Designing a nanobody against ribosome-binding factor A

The site on ribosome-binding factor A from Actinomycetota posed a mixed chemical problem. A helix rich in carboxylates lay alongside an exposed strand and a proline-containing loop, so a binder had to accommodate charge, backbone hydrogen bonding and nonpolar surface at once. All structures and binding outcomes here were computed, and none was measured.

Target sequence: MADSPTVEHFSQSNPAGPGQGDVAALLRRVADSLDELGDVQVQDVVFGSAVTAGEDDLHVTVYFHREPRRR

Starting nanobody: QVQLVESGGGVVQPGRSLRLSCAASGSTSSIISMGWYRQAPGKQRELVASILSRTGRTNYADSVKGRFTISRDNSKNTMYLQMNSLKPEDTAVYYCYAEAWDSLSRGYYLVPIYWGQGTQVTVSS

Predicted complex (target, then binder):
Amino acid sequence: MADSPTVEHFSQSNPAGPGQGDVAALLRRVADSLDELGDVQVQDVVFGSAVTAGEDDLHVTVYFHREPRRR
Amino acid sequence: QVQLVESGGGVVQPGRSLRLSCAASGSTSSIISMGWYRQAPGKQRELVASILSRTGRTNYADSVKGRFTISRDNSKNTMYLQMNSLKPEDTAVYYCYAEAWDSLSRGYYLVPIYWGQGTQVTVSS
């Protein structure tokens, strides 16, 4: 318990409108966000999909912690 | 919140150059990436170029590689698109965009996208 790293997360979606349901584009944008996040350890990447008011509501949530892997 | 203001569009002959600028203001330290999309009449919006804020990694559409160069001046919070060897097929409205961190609560973030108003580029004889 005391040795577990603190877990943070971010969620990302495509913009509303054309291409909102484009999974590949969303994954590429998430990869860019990971690059910018820096040296973190990713624990989970969770894809969520729902239809809200007739619109595809796609999002990716990335769970991570900031303590890098030991070498 | 991030605000984006584009400039530098215009009408030029084929083979000429233009330089687009996008000035960012507001929460600029949270910016993850900036870039340009374009939309020609009757076509869907397409990514032209992007640049990551920390790493500086760039990405270009195949149709502009070797002709367009994206760059950023962090001291001025301004992004540039140098467009060389312009062709009629480059005619479009060019939109600046930015992705930025938005903290909802401690340890939980969203990544909203912000858009500029667009600037017209016309390449014509």

Numbering runs sequentially along each chain, without an antibody numbering scheme. Every substitution was in the binder, and each variant was compared with its parent, the best design up to that point.

1. I32Y replaced a CDR1 isoleucine that packed against Glu36 of the target helix. Carrying it, the binder was predicted to bind far worse than the parent. No reliable pose emerged, possibly because the ring was too bulky for this position.

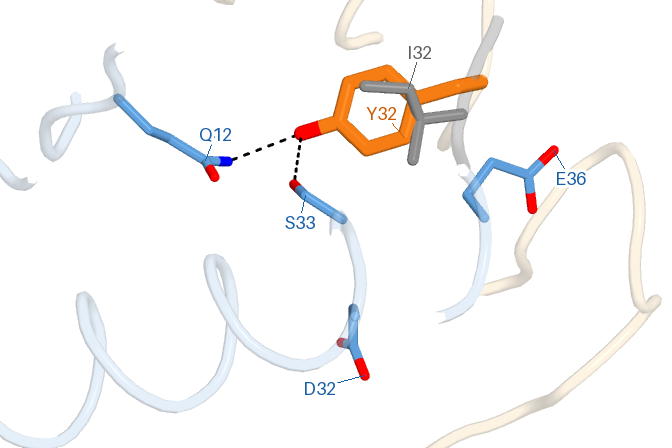
I32Y near target Gln12, Asp32, Ser33 and Glu36, with the old side chain gray, the new one orange and target residues blue. Only one of the repeated predictions is pictured each time, with dashes for its possible hydrogen bonds; the text counts only contacts that most of the models share.

2. R57T removed a CDR2 arginine that formed a salt bridge with target Asp35. The modeled complex suggested looser binding. Threonine made no lasting contact, and neighboring binder residues lost contacts with target Glu36. The long, cationic arginine probably helped hold the loop against the acidic helix.

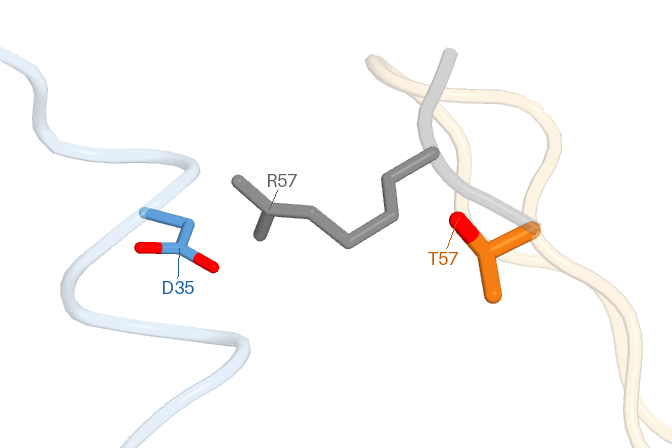
R57T beside target Asp35.

3. L52N+Y109L altered Leu52, which packed on target Asp32 and Glu36, and CDR3 Tyr109, which paired with the target strand, hydrogen-bonded to Glu8 and rested on Phe10. The pair made predicted binding much weaker. Without a dependable pose, the loss could not be traced to either substitution.

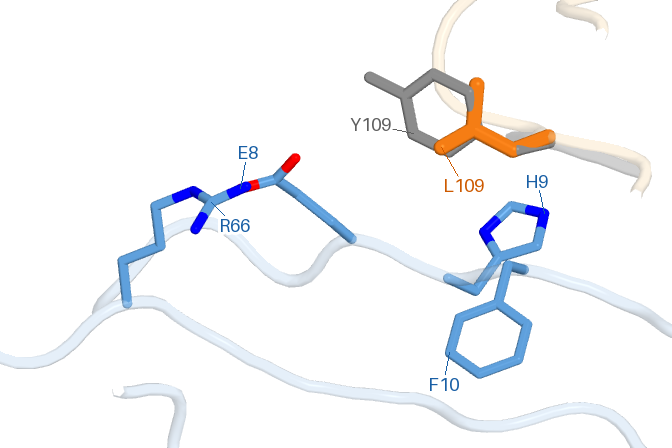
Y109L near target Glu8, His9, Phe10 and Arg66.

4. E99K+L110F changed Glu99, which formed a salt bridge with target Arg29 and a hydrogen bond with Gln12, and Leu110, which grazed target Ser11. Binding dropped sharply in the model, and no convincing pose remained. Lysine facing Arg29 would plausibly be repelled, although its effect was not isolated.

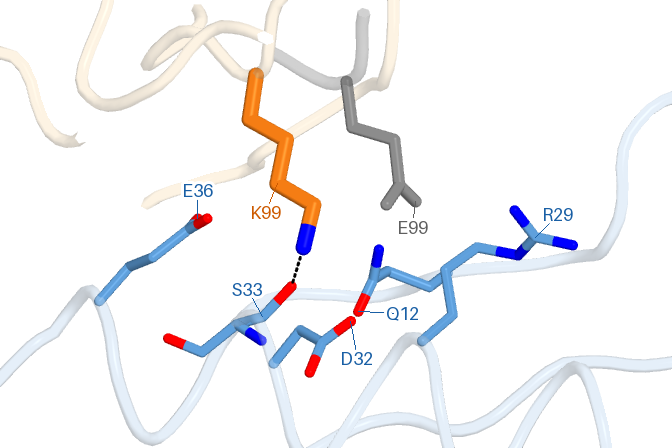
E99K near target Gln12, Arg29, Asp32, Ser33 and Glu36.

5. L52Y+I113Y replaced the leucine on target Asp32 and Glu36 and an isoleucine on target Pro15 and Arg29. The variant was predicted to be a better binder and became the parent. Both tyrosines kept the earlier packing. Tyr52 added a hydrogen bond to Asp32, while Tyr113 hydrogen-bonded to Arg29 and reached Asn14. Either ring, offering both surface and a hydroxyl, could have supplied the gain.

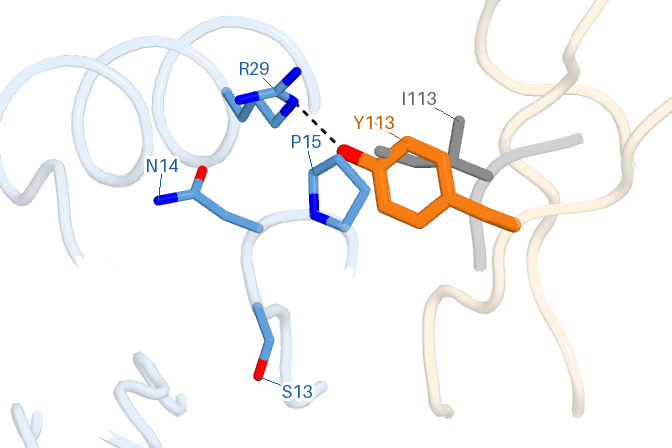
I113Y near target Ser13, Asn14, Pro15 and Arg29.

6. Y109F removed the hydroxyl that hydrogen-bonded to target Glu8. The computed result was probably no real difference in affinity, and the parent was kept. Phenylalanine still packed on target Phe10 and paired with the backbone of His9 and Ser11, so the hydroxyl appeared dispensable.

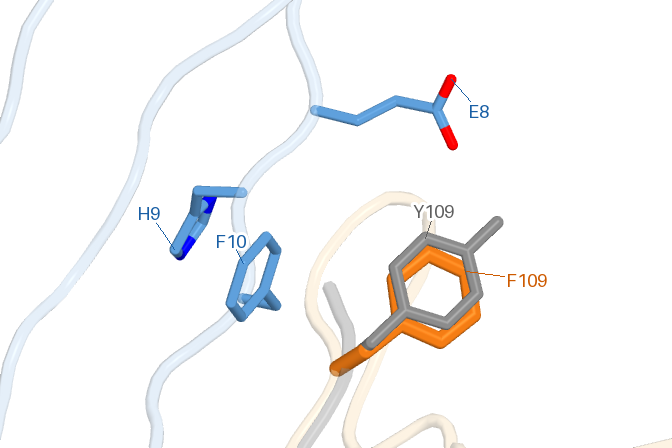
Y109F near target Glu8, His9 and Phe10.

7. R54S+G107S changed Arg54, which packed on target Glu36 and bonded to it through the backbone, and Gly107, which paired with the backbone of target His9. With both serines, the binder was expected to bind worse. Ser54 hydrogen-bonded to Glu36 but lost the packing, and binder Ser53 lost its bond to Glu36. Ser107 kept its pairing and added contacts with His9 and Glu8, making the loss of arginine beside the acidic helix the likelier cause.

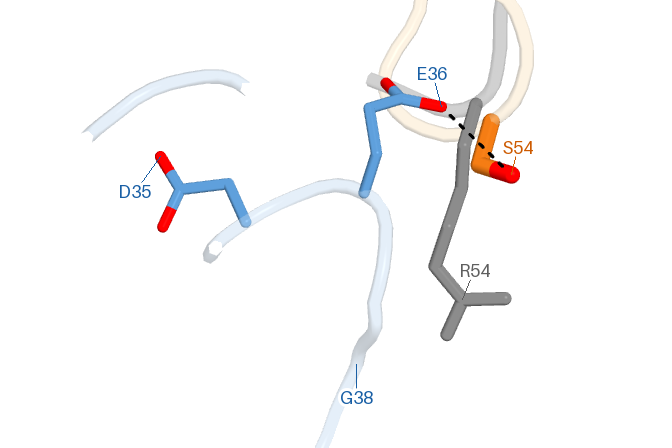
R54S near target Asp35, Glu36 and Gly38.

8. G107N+P112N replaced the same glycine and a proline with no persistent target contact. The model suggested tighter binding, and both substitutions were carried forward. Asn107 packed on target Glu8, while Asn112 made no stable contact. Binder Tyr108 and Leu110 engaged target Ser11, and binder Tyr113 shifted from Arg29 to Gln12. Removing proline may have let CDR3 settle differently, but neither substitution was tested alone.

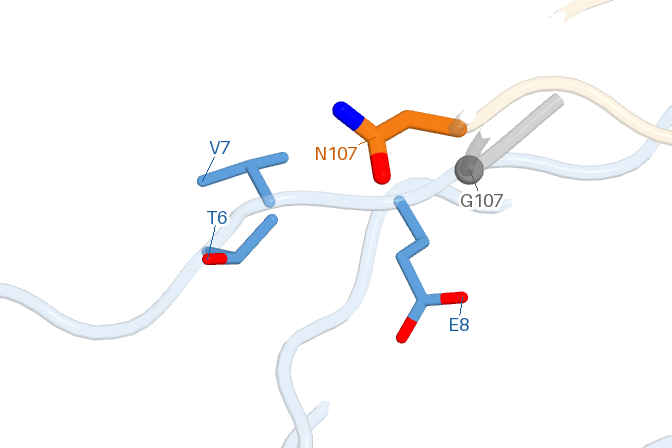
G107N near target Thr6, Val7 and Glu8.

9. Y113H exchanged a tyrosine that lay along target Ser13, Asn14 and Pro15 and hydrogen-bonded to Gln12 and the Ser13 backbone. It made predicted binding stronger and gave the next parent. Histidine kept only the Ser13 bond and Pro15 packing, but binder Tyr97 now packed on Pro15 and binder Glu99 on Arg29. The smaller ring may have let these neighbors approach.

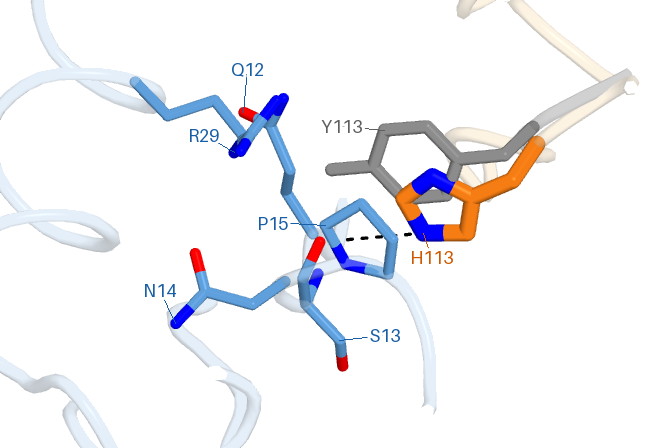
Y113H near target Gln12, Ser13, Asn14, Pro15 and Arg29.

10. Y108G removed a ring that packed on target His9. Modeled binding held steady, and the parent stayed. Glycine scarcely reached His9, suggesting that this packing contributed little.

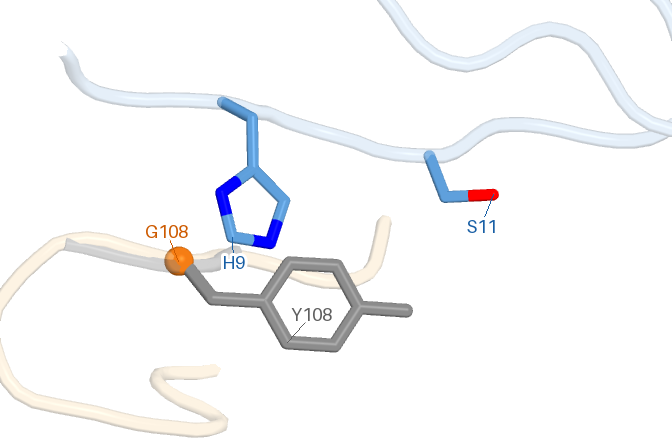
Y108G near target His9 and Ser11.

11. N107G+Y108G removed that ring together with the side chain of Asn107, which packed on target Glu8 and bonded to His9. Predicted affinity was essentially unchanged, so neither was adopted. Backbone pairing with His9 survived, although binder Tyr109 lost its bond to Glu8. The main chain seemed to matter most here, hinting that P112N had driven the gain in variant 8.

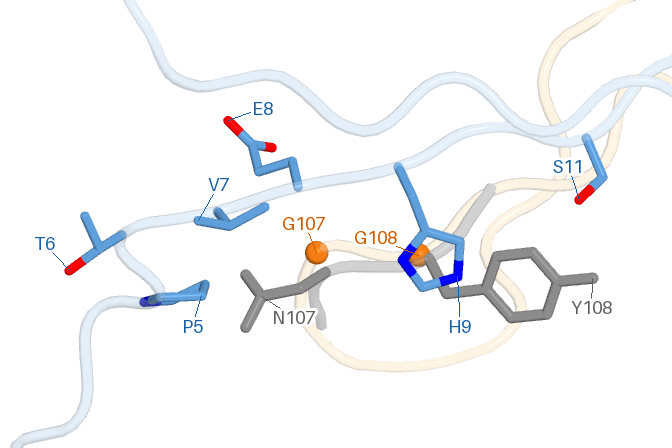
N107G+Y108G near target Pro5, Thr6, Val7, Glu8, His9 and Ser11.

12. Y52Q+H113E replaced the rings lying on target Asp32 and Glu36 and on target Pro15. The calculation pointed to a large loss of affinity. Gln52 packed only on Asp32, and Glu113 stayed on Pro15 but lost the bond to the Ser13 backbone. Binder Ser53 and Glu99 also lost contacts. Flexible polar chains probably fitted less well than rings, though the blame could not be divided.

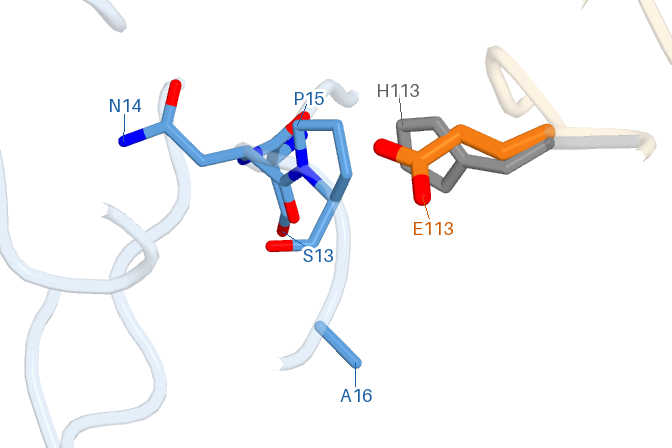
H113E near target Ser13, Asn14, Pro15 and Ala16.

13. Y52W enlarged the ring that packed on target Asp32 and Glu36. Carrying tryptophan, the binder was predicted to bind worse. The indole packed on the same residues, so the contacts did not explain the loss.

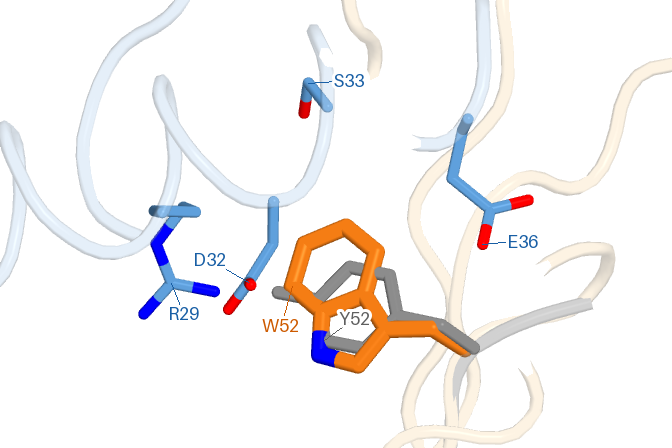
Y52W near target Arg29, Asp32, Ser33 and Glu36.

14. S53D+Y108G changed Ser53, whose backbone bonded to target Glu36, and the tyrosine on target His9. The modeled complex suggested no appreciable change, and the parent was retained. Asp53 kept the backbone bond despite the like charge nearby, while Gly108 only brushed His9 and binder Tyr109 lost its bond to Glu8. Neither replaced side chain seemed essential.

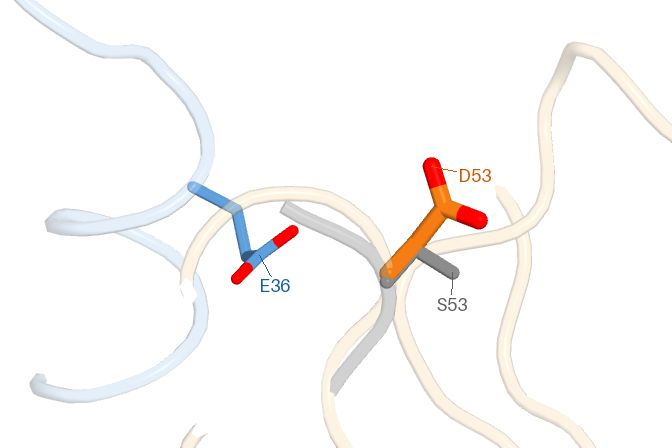
S53D beside target Glu36.

15. N107S shortened the residue that packed on target Glu8 and bonded to His9. It made predicted binding no different, and asparagine stayed. Serine reproduced these contacts, consistent with a mainly backbone role and with R54S having caused the loss in variant 7.

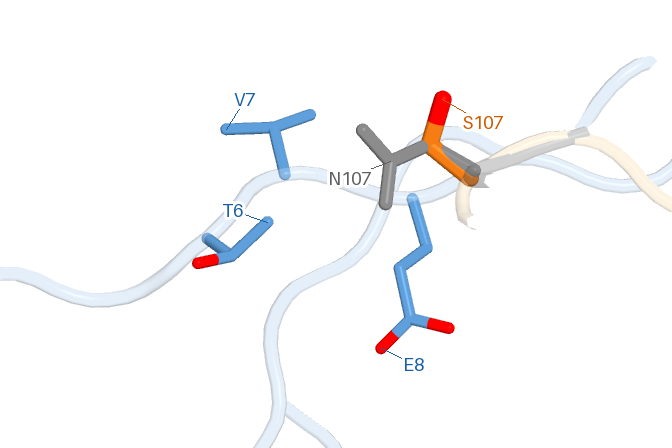
N107S near target Thr6, Val7 and Glu8.

16. I32R+L110F replaced residues packing on target Glu36 and Ser11, respectively. Binding fell steeply in the model. Arg32 packed on Glu36 and hydrogen-bonded to target Ser33, and Phe110 remained on Ser11, but binder Glu99 lost its Gln12 bond and Arg29 packing. Crowding at position 32 would fit variant 1, but L110F also appeared in variant 4 and could have contributed.

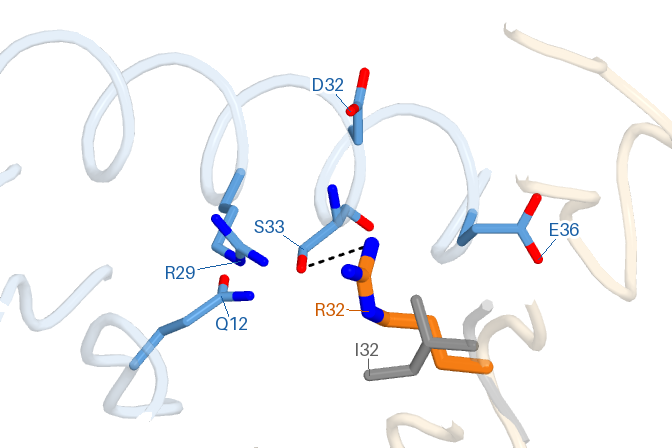
I32R near target Gln12, Arg29, Asp32, Ser33 and Glu36.

17. S53D alone replaced the serine whose backbone bonded to target Glu36. Against the parent, it was predicted to leave binding about the same, and it was not adopted. The bond persisted, which probably explained why the added charge was tolerated.

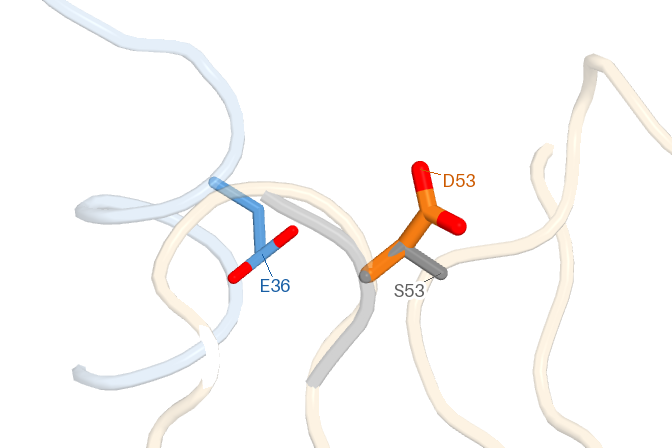
S53D beside target Glu36.

18. Y52H+Y109R changed the tyrosine on target Asp32 and Glu36 and the tyrosine on target Glu8 and Phe10. The prediction was a probable loss of affinity. His52 kept its packing and bonded to the Asp32 backbone, and binder Trp101 gained helix contacts, but binder Ser53 and Arg54 lost backbone bonds to Glu36. Arg109 preserved the strand pairing, yet lost its Glu8 and Phe10 contacts and approached the like charge of target Arg66. Either substitution could have been responsible.

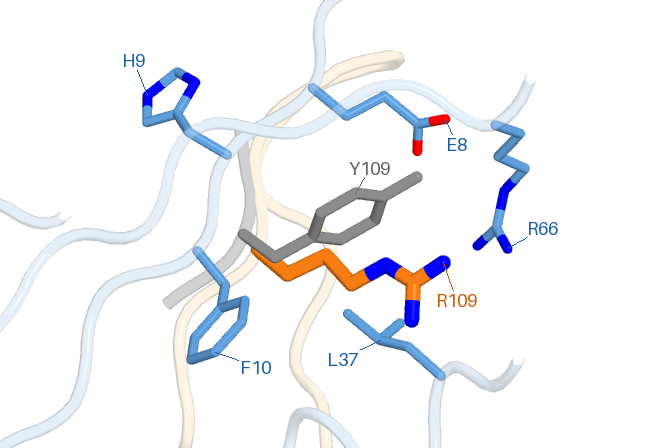
Y109R near target Glu8, His9, Phe10, Leu37 and Arg66.

The best design was variant 9, which carried L52Y+G107N+P112N+I113H relative to the start. It was predicted to bind far better than the starting nanobody, with a confidently modeled interface.

Final sequence: QVQLVESGGGVVQPGRSLRLSCAASGSTSSIISMGWYRQAPGKQRELVASIYSRTGRTNYADSVKGRFTISRDNSKNTMYLQMNSLKPEDTAVYYCYAEAWDSLSRNYYLVNHYWGQGTQVTVSS

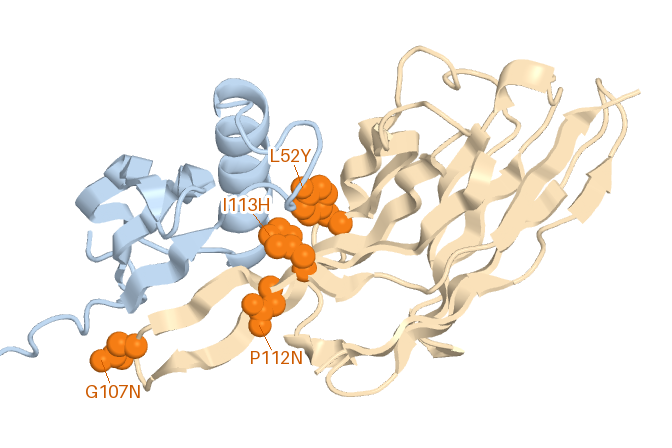
The final complex, with the target pale blue, the binder pale orange and side chains differing from the start as orange spheres.

Against the target's acidic helix, the predictions favored Tyr52 on Asp32 and Glu36, CDR2 backbone bonds to Glu36, and arginine at 57 and probably 54. Along the target strand, they favored backbone pairing through binder positions 107, 109 and 111, with tyrosine or phenylalanine at 109 on Phe10. Binder Glu99 complemented Arg29, and Trp101, never varied, covered Phe10 and Leu37. At the target loop, histidine was preferred at 113 against Ser13 and Pro15, in a design with asparagine replacing proline at 112.

Binder positions 53, 107 and 108 tolerated the changes tried. The predictions argued against tyrosine at 32, tryptophan at 52 and threonine at 57. On weaker evidence from paired substitutions, they also disfavored small or flexible polar residues at 52, positive charge at 32, 99 or 109, leucine at 109, phenylalanine at 110 and glutamate at 113.